Nanobody mutations against a winged helix protein

The target is a winged helix DNA-binding domain-containing protein from Bacillaceae: MTDKPLNKLNDLIHGKARLGIMSLLMTYGEGDFSFLKDQLGLSDGNLGAHIRKLEEAGYLDVTKLFQNRKPRTLCRLTNEGKDAYADYLATLEEMLYGKERDNHGDKN

The starting binder is a nanobody, numbered sequentially along its chain: QVQLVETGGGSVQAGDSLTLSCAASERIFINLIIGWYRQVPGKEREPVAALIRIIDLTNYADSVEGRFTISRDNAKNTMYLRMSSLKPEDTAVYYCAALSVSGRRPELGYWGQGTQVTVSS

Computed backbone of the complex, before any changes:
């Protein structure tokens, strides 16, 4: 009875690494492994594991290809991923501010 | 509705500095992605700088890294783009943009009207 708003937070997104991945992809549309790794300061194994978890949840499209004879992993948010990210942010703002209840004109 | 208003554009010489401001009508910067974009006539808008508050991350386009600085003032609901060592290729209309917490599907939900920056050689 004490943790209702926390129970609404998407645990797959709520965390430094996966929140960071989704935030970057929401901002830039897509990103490869090197970009995400450099921006988030993660190891290869750690980033790879987080990408797999997001892909398995249906939040990322992951394309593996070769470019200039080097492997490349490109990531993009799915529509489901974009919706989940927006829902996560809306839930977090509700927990922190309750802004809609504090608008003047809505109080009784 | 959120309204964004850019100011600070103008005409300057190559090598000069200029600071753009983006004032928001509401408190939307706390947990949002805020960015500056620019558009040269005949080309698509391109990202210049982004502040991703929720993970405390700042990104810049390669063409402006080391020359431009994004920052914000939460008390004034204002974001800034400080531009130094300006080059003629920086000439463009500059837009600020924000994704609200209720935004869905376009990568950013709100845009200002833009401010012109012209850099003469």
């Amino acid at each position: 009875m004490t943790d209702k708003p926390l129970n609404k937070l998407n645990d797959l997104i709520h965390g430094k690494a996966r929140l960071g991945i989704m935030s970057l992809l929401m901002t830039y549309g897509e990103g490869d492994f090197s970009f995400l790794k450099d921006q988030l300061g993660l190891s290869d194994g750690n980033l790879g594991a987080h990408i797999r978890k997001l892909e398995e949840a249906g939040y990322l499209d992951v394309t593996k290809l070769f470019q200039n004879r080097k492997p490349r992993t490109l990531c993009r948010l799915t529509n489901e991923g974009k919706d989940a990210y927006a829902d996560y942010l809306a839930t977090l703002e509700e927990m922190l501010y309750g802004k809609e209840r504090d608008n003047h004109g809505d109080k009784n | 509705q959120v309204q964004l208003v850019e100011t600070g554009g103008g005409s300057v010489q190559a090598g000069d500095s200029l600071t753009l401001s983006c004032a928001a009508s509401e408190r939307i910067f706390i947990n949002l992605i805020i960015g500056w974009y620019r558009q040269v006539p005949g080309k698509e808008r391109e990202p210049v700088a982004a502040l991703i508050r929720i993970i405390d991350l700042t990104n810049y386009a390669d063409s402006v890294e080391g020359r431009f600085t994004i920052s914000r003032d939460n008390a004034k609901n204002t974001m800034y783009l400080r531009m130094s060592s300006l080059k003629p290729e920086d000439t463009a209309v500059y837009y600020c943009a924000a994704l609200s917490v209720s935004g869905r599907r376009p990568e950013l939900g709100y845009w200002g009207q833009g401010t012109q920056v012209t850099v003469s050689s």

The site is a largely hydrophobic surface on the target's helices. The binder's CDR2 lies across target Leu19, Gly20, Ser23, Leu24, Thr27 and Tyr28, while CDR1 reaches toward target Tyr97 and CDR3 toward target Leu89. Every structure and binding outcome here is computed, not measured. All mutations are in the binder, and each mutant is compared with the parent sequence, the best design so far.

The first mutant changes isoleucine 52 to leucine, asparagine 59 to leucine and glycine 103 to leucine. Ile52 rests on target Ser23, Leu24 and Thr27, Asn59 hydrogen-bonds to target Tyr28 and Gln39, and Gly103 has no consistent partner. The predicted interface is plausibly less stable. No reliable pose emerges, so the cause is unclear, although leucine cannot reproduce the asparagine's side-chain hydrogen bonds.

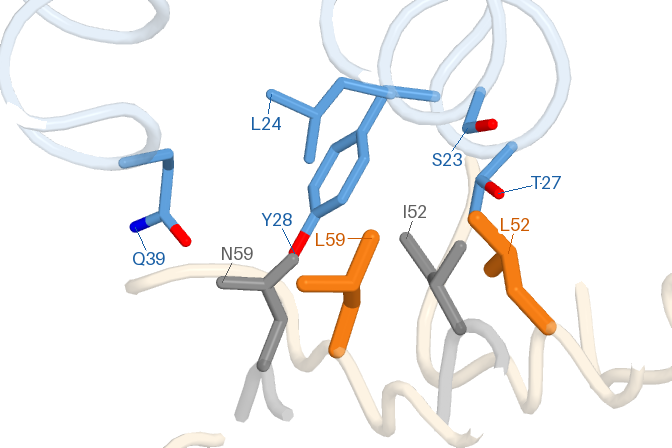
Asparagine 59 to leucine and isoleucine 52 to leucine, with old side chains gray, new ones orange and target Ser23, Leu24, Thr27, Tyr28 and Gln39 blue. Dashes in these pictures mark polar contacts in a single prediction; some don't hold up in repeat predictions, and the text doesn't count them.

Next comes threonine 58 to leucine, at a CDR2 position with no lasting target contact. In the prediction, this appears neutral for binding. The leucine finds no partner either, which probably explains the indifference, though binder Ile30 slips off target Tyr97.

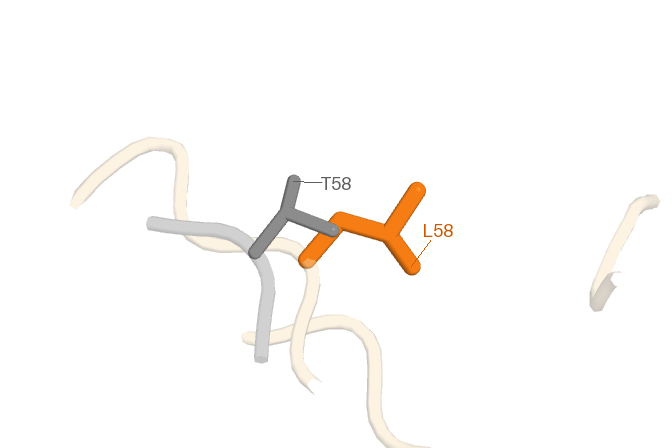
Threonine 58 to leucine, with no target residue close enough to draw.

Isoleucine 30 to valine, asparagine 31 to tyrosine and arginine 104 to histidine come together. Ile30 leans on target Tyr97, Asn31 grazes target Leu89 and Leu96, and Arg104 grazes target Asp83. Predicted binding is judged equivalent. None of the replacements holds a contact, suggesting that the original contacts contribute little in this pose.

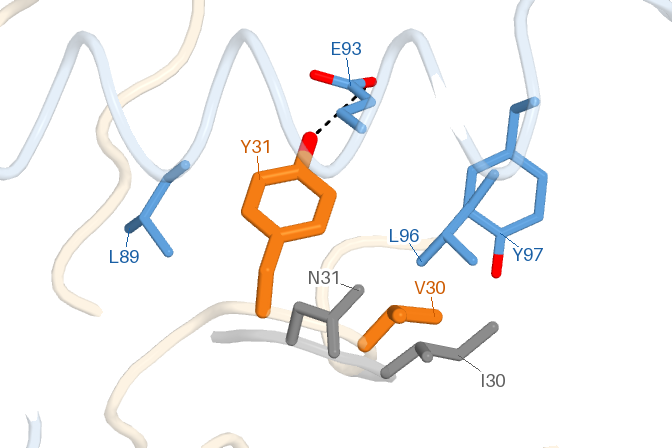
Isoleucine 30 to valine and asparagine 31 to tyrosine, near target Leu89, Glu93, Leu96 and Tyr97.

Another mutant pairs isoleucine 30 to threonine with isoleucine 54 to leucine. Ile30 sits against target Tyr97, and Ile54 against target Leu19 and Leu92. The modelled interface is plausibly as stable as before. Thr30 only brushes Tyr97, while Leu54 keeps the same partners, as one might expect of a similarly sized aliphatic side chain.

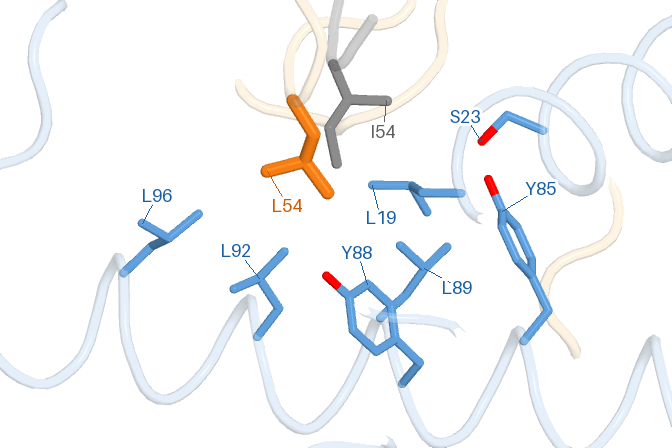
Isoleucine 54 to leucine, near target Leu19, Tyr85, Leu89 and Leu92.

Isoleucine 54 to tyrosine is combined with asparagine 59 to histidine and glycine 103 to phenylalanine. Ile54 lies on target Leu19 and Leu92, Asn59 bonds to target Tyr28 and Gln39, and Gly103 is unengaged. The combination appears to compromise predicted binding, and the model cannot place the binder with confidence. Each replacement brings a larger ring, so crowding is possible, but no single mutation can be blamed.

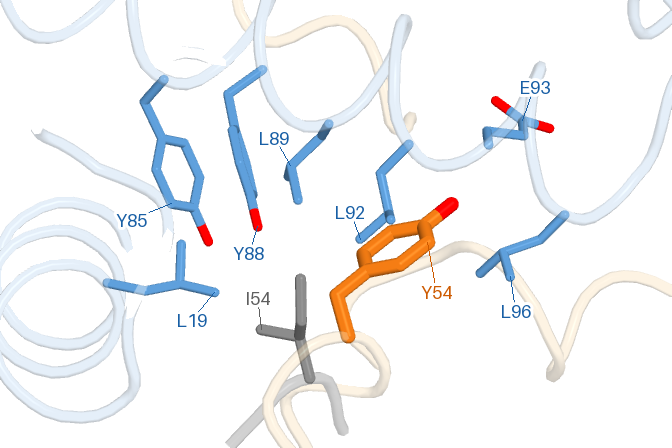
Isoleucine 54 to tyrosine, near target Leu19, Tyr85, Leu89 and Leu92.

Phenylalanine 29 to proline alters a CDR1 residue that has no regular partner on the target. Computed binding is judged better, and this mutant becomes the parent sequence. Pro29 only skims target Glu93, but the pose shifts. Binder Arg27 now forms a salt bridge with Glu93 and lies against target Tyr97, and the backbone of binder Ile30 hydrogen-bonds to Glu93. Some contacts go, including the bond from binder Asn59 to target Gln39. Proline restricts the backbone, so it probably helps by shaping the loop to present its neighbors.

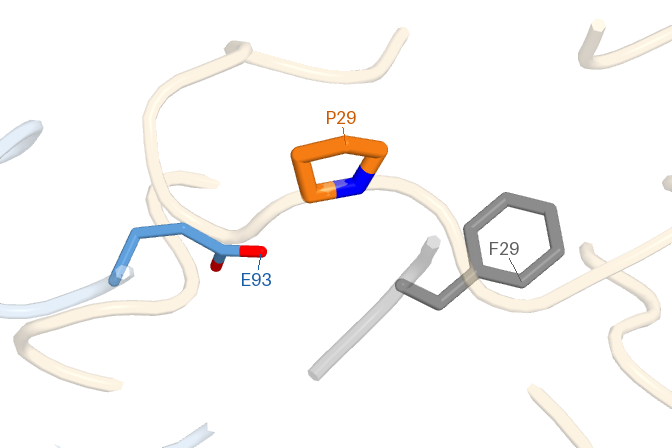
Phenylalanine 29 to proline, beside target Glu93.

The next mutant carries arginine 27 to tyrosine, proline 29 to valine and asparagine 59 to tryptophan. Arg27 engages target Glu93 and Tyr97, Pro29 skims Glu93, and Asn59 hydrogen-bonds to target Tyr28. The resulting interface is plausibly less stable in the model. The pose moves, with Val29 against Glu93 and Tyr97 and Trp59 against Tyr28, but Tyr27 holds nothing. The new packing seemingly cannot repay the lost salt bridge and hydrogen bonds, including the one from the backbone of binder Ile30.

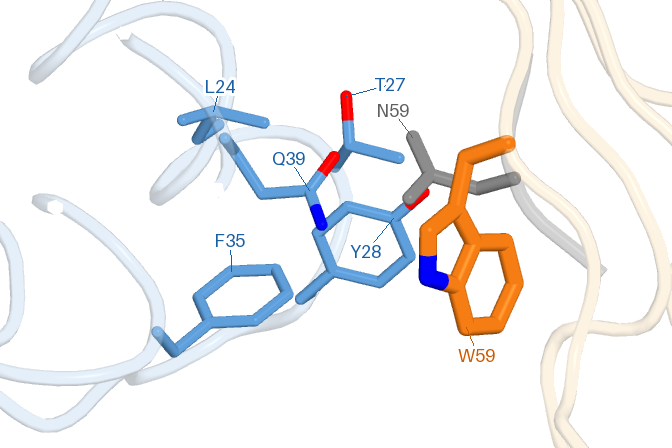
Asparagine 59 to tryptophan, near target Leu24, Thr27, Tyr28 and Gln39.

Then come isoleucine 54 to valine, serine 102 to valine and glycine 103 to serine. Ile54 contacts target Leu19 and Leu92, Ser102 grazes target Lys82 and Ala86, and Gly103 has no stable contact. Together they appear neutral for predicted binding. Val54 keeps Leu19 and trades Leu92 for target Leu89, Val102 just reaches Ala86, and Ser103 stays free. Position 54 seems to accept several aliphatic shapes.

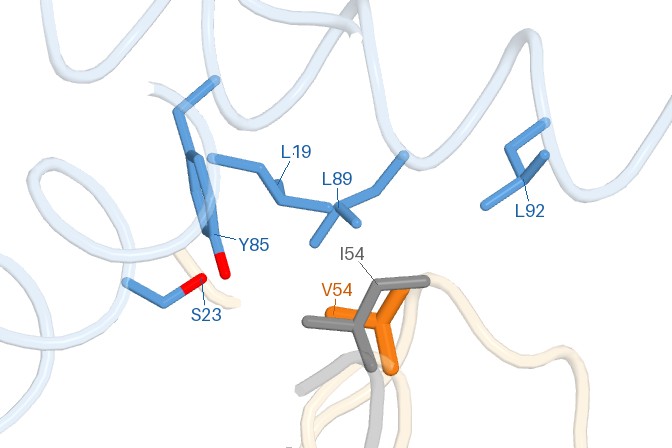
Isoleucine 54 to valine, near target Leu19, Leu89 and Leu92.

Isoleucine 30 to leucine is tried with threonine 58 to proline and serine 102 to leucine. Ile30 touches target Glu93 and bonds to it through the backbone, Thr58 has no partner, and Ser102 grazes target Lys82 and Ala86. Predicted binding is judged better, and all three mutations are carried forward. Leu30 keeps the Glu93 contacts and adds target Leu92, Leu102 reaches target Met26, and Pro58 stays clear. Leucine's reach into hydrophobic surface is a likely explanation, though the credit cannot be divided.

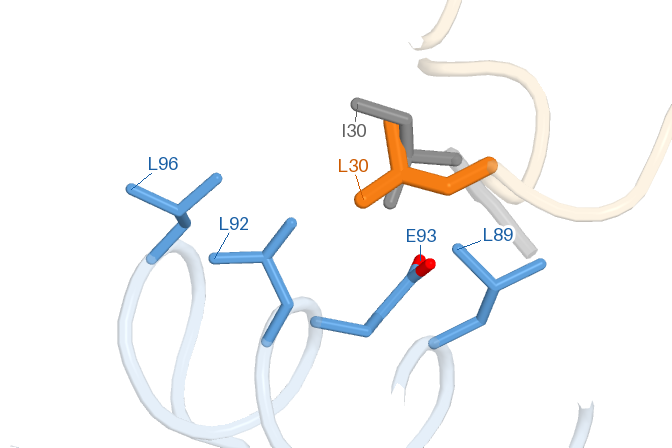
Isoleucine 30 to leucine, near target Leu89, Leu92, Glu93 and Leu96.

Within CDR2, one mutant changes isoleucine 52 to tyrosine, isoleucine 55 to valine and leucine 57 to glutamine. Ile52 rests on target Thr27, Ile55 on target Leu19, Gly20 and Ser23, and Leu57 on target Leu24. The computed interface is plausibly far less stable, with no trustworthy pose. Enlarging one side chain, shortening another and making the third polar may spoil a close hydrophobic fit.

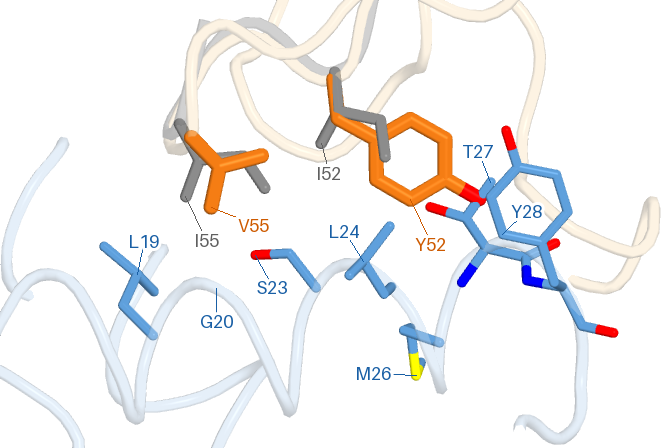
Isoleucine 55 to valine and isoleucine 52 to tyrosine, near target Leu19, Gly20, Ser23, Leu24 and Thr27.

Leucine 32 to phenylalanine accompanies leucine 57 to valine and valine 101 to isoleucine. Leu32 has no steady partner, Leu57 lies on target Leu24, and Val101 brushes target Met26 and Thr27. This set appears to boost predicted binding and becomes the parent sequence. In a shifted pose, Ile101 settles against target Tyr85, Ala86 and Leu89, Val57 meets target Tyr28, and Phe32 remains unengaged. Tyr28 now hydrogen-bonds to the backbone of binder Pro58 instead of to Asn59. Fuller hydrophobic packing at 101 may contribute, but it is not tested alone.

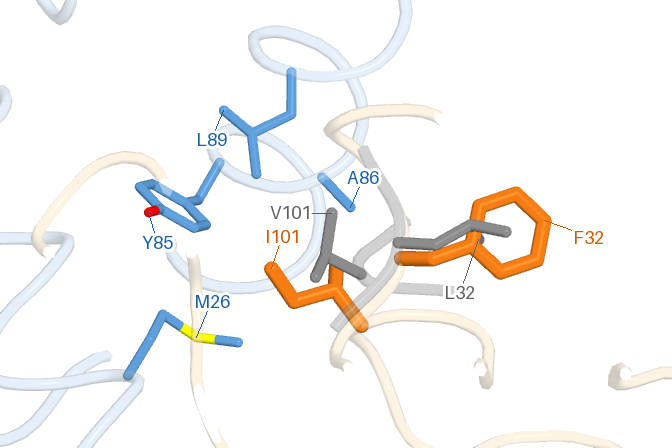
Valine 101 to isoleucine and leucine 32 to phenylalanine, with target Met26, Tyr85, Ala86 and Leu89.

Arginine 53 to valine and serine 100 to asparagine both alter residues without persistent target contacts. Modelled binding is judged better, and both mutations are kept. Neither new side chain engages the target, so their own contacts do not explain the gain. The pose shifts again: binder Arg27 adds a salt bridge to target Glu100, Ile52 gains target Leu24, and Leu102 gains target Tyr85, while the Pro58 bond and some packing by binder Pro29 and Asn31 disappear. The effect is presumably indirect, through loop placement.

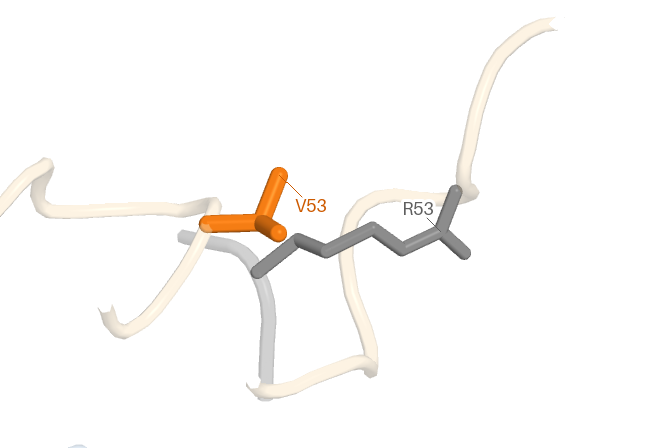
Arginine 53 to valine, with no target residue close enough to draw.

Valine 57 to leucine restores the starting residue, where the valine now just grazes target Gln39. The predicted interface is plausibly as stable as before. Leu57 picks up target Leu24 while binder Ile52 lets go of it, an exchange that may cancel out.

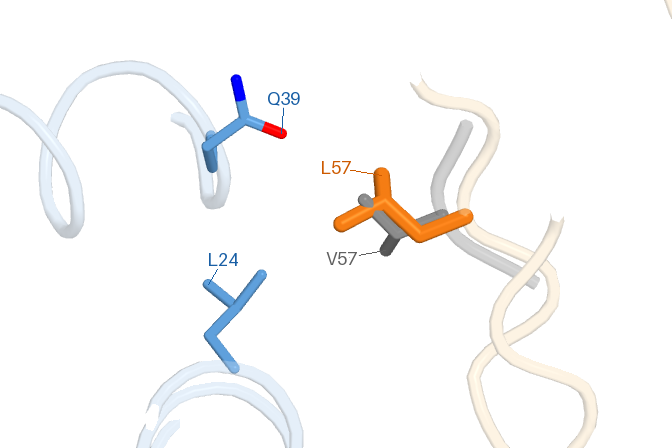
Valine 57 to leucine, near target Leu24 and Gln39.

Proline 29 to leucine is paired with leucine 102 to valine. Pro29 skims target Glu93, and Leu102 nestles among target Met26, Tyr85, Ala86 and Leu89. The pair appears to compromise computed binding. The binder adopts a different pose, in which the Leu29 backbone hydrogen-bonds to target Tyr97 and Val102 holds no contact. Valine may be too short for that patch, and losing the proline may loosen CDR1.

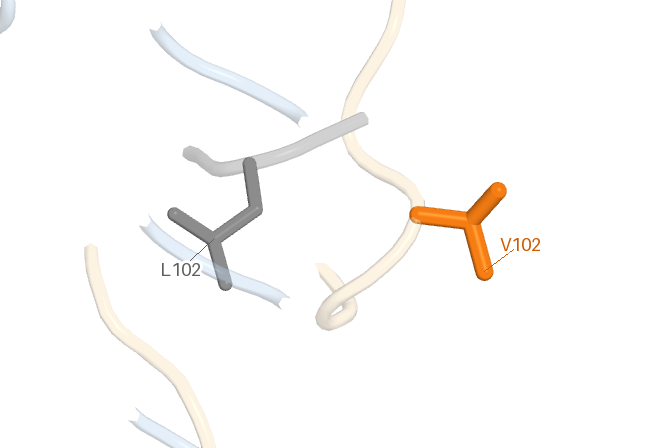
Leucine 102 to valine, with no target residue close enough to draw.

Arginine 27 to lysine comes with leucine 30 to tyrosine and isoleucine 52 to valine. Arg27 bridges to target Glu93 and Glu100 and lies on Tyr97. Leu30 touches target Leu92, Glu93 and Tyr97, with its backbone bonded to Glu93, and Ile52 covers target Ser23, Leu24 and Thr27. Predicted binding is judged much worse. Lys27 loses the arginine's contacts despite keeping the charge, perhaps because it lacks the broad, flat guanidinium group. Tyr30 lies against target Leu92, Leu96 and Tyr97 without the backbone bond, and the shorter Val52 hardly reaches its partners.

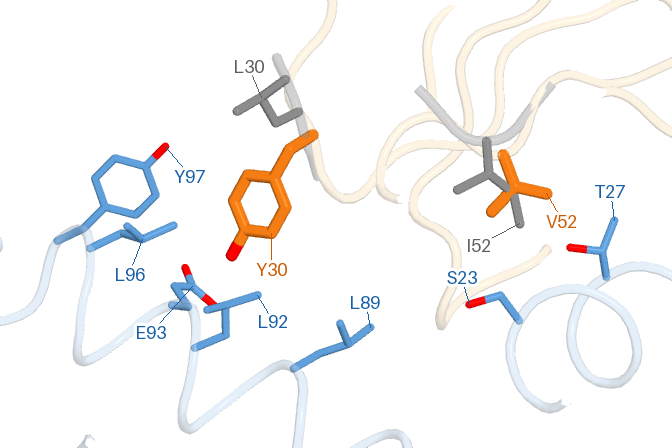
Leucine 30 to tyrosine and isoleucine 52 to valine, with target Ser23, Thr27, Leu92, Glu93, Leu96 and Tyr97.

Arginine 27 to serine is combined with leucine 30 to tyrosine and proline 58 to threonine. Arg27 holds target Glu93, Tyr97 and Glu100, Leu30 holds target Leu92, Glu93 and Tyr97, and Pro58 brushes target Gln39. The modelled interface is plausibly far less stable. Ser27 has no partner, and Thr58 still only brushes Gln39. Tyr30 contacts target Leu89, Leu92, Leu96 and Tyr97 and hydrogen-bonds to the backbone of Leu89 and Glu93, apparently too little to replace what is lost. As in the previous mutant, binder Ile54 leaves target Leu89 and Leu102 leaves target Met26, so the ring may also push the binder out of position.

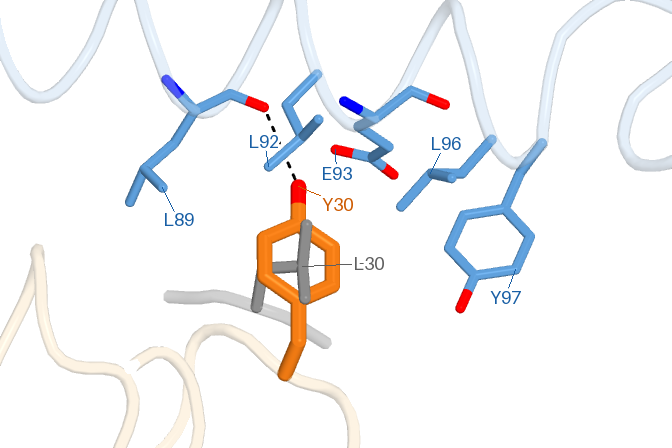
Leucine 30 to tyrosine, near target Leu89, Leu92, Glu93, Leu96 and Tyr97.

The best design overall is the parent sequence established by arginine 53 to valine and serine 100 to asparagine. It also carries Pro29, Leu30, Phe32, Val57, Pro58, Ile101 and Leu102, and is predicted to bind far better than the start, with a confidently modelled interface.

Its sequence is: QVQLVETGGGSVQAGDSLTLSCAASERIPLNFIIGWYRQVPGKEREPVAALIVIIDVPNYADSVEGRFTISRDNAKNTMYLRMSSLKPEDTAVYYCAALNILGRRPELGYWGQGTQVTVSS

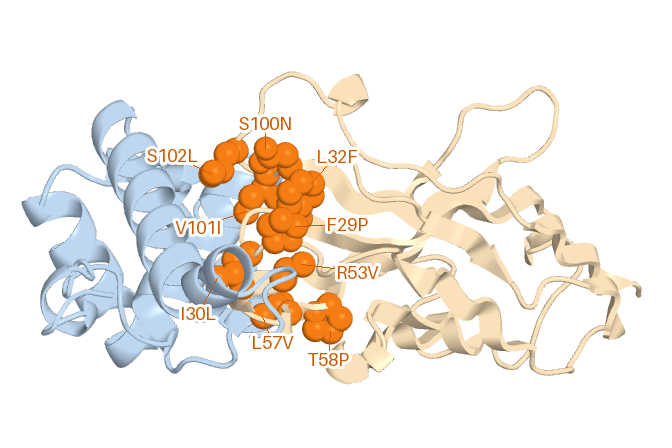
The final complex, with the target pale blue, the binder pale orange and side chains that differ from the start as orange spheres.

For this target, the predictions favor aliphatic packing with a charged anchor at one edge. In the binder's CDR1, that means arginine at 27 for target Glu93, Glu100 and Tyr97, proline at 29, probably to shape the loop, and leucine at 30 against target Leu92 and Tyr97, with its backbone bonded to Glu93. In CDR2, they favor isoleucine at 52 and 55 over the target surface from Leu19 to Thr27, an aliphatic residue at 54 against Leu19 and Leu89, and asparagine at 59 beside Tyr28, while 57 accepts valine or leucine. In CDR3, isoleucine at 101 and leucine at 102 together cover target Met26, Thr27, Tyr85, Ala86 and Leu89.

The predictions argue against replacing binder Arg27, even with lysine, or Pro29, Ile52 or Asn59, against shortening Leu102, and against tyrosine at 30 or 54 and bulky residues at 103. Each of those mutations comes in combination with others, so these cautions are less certain than the case for introducing proline at 29, which is tested alone.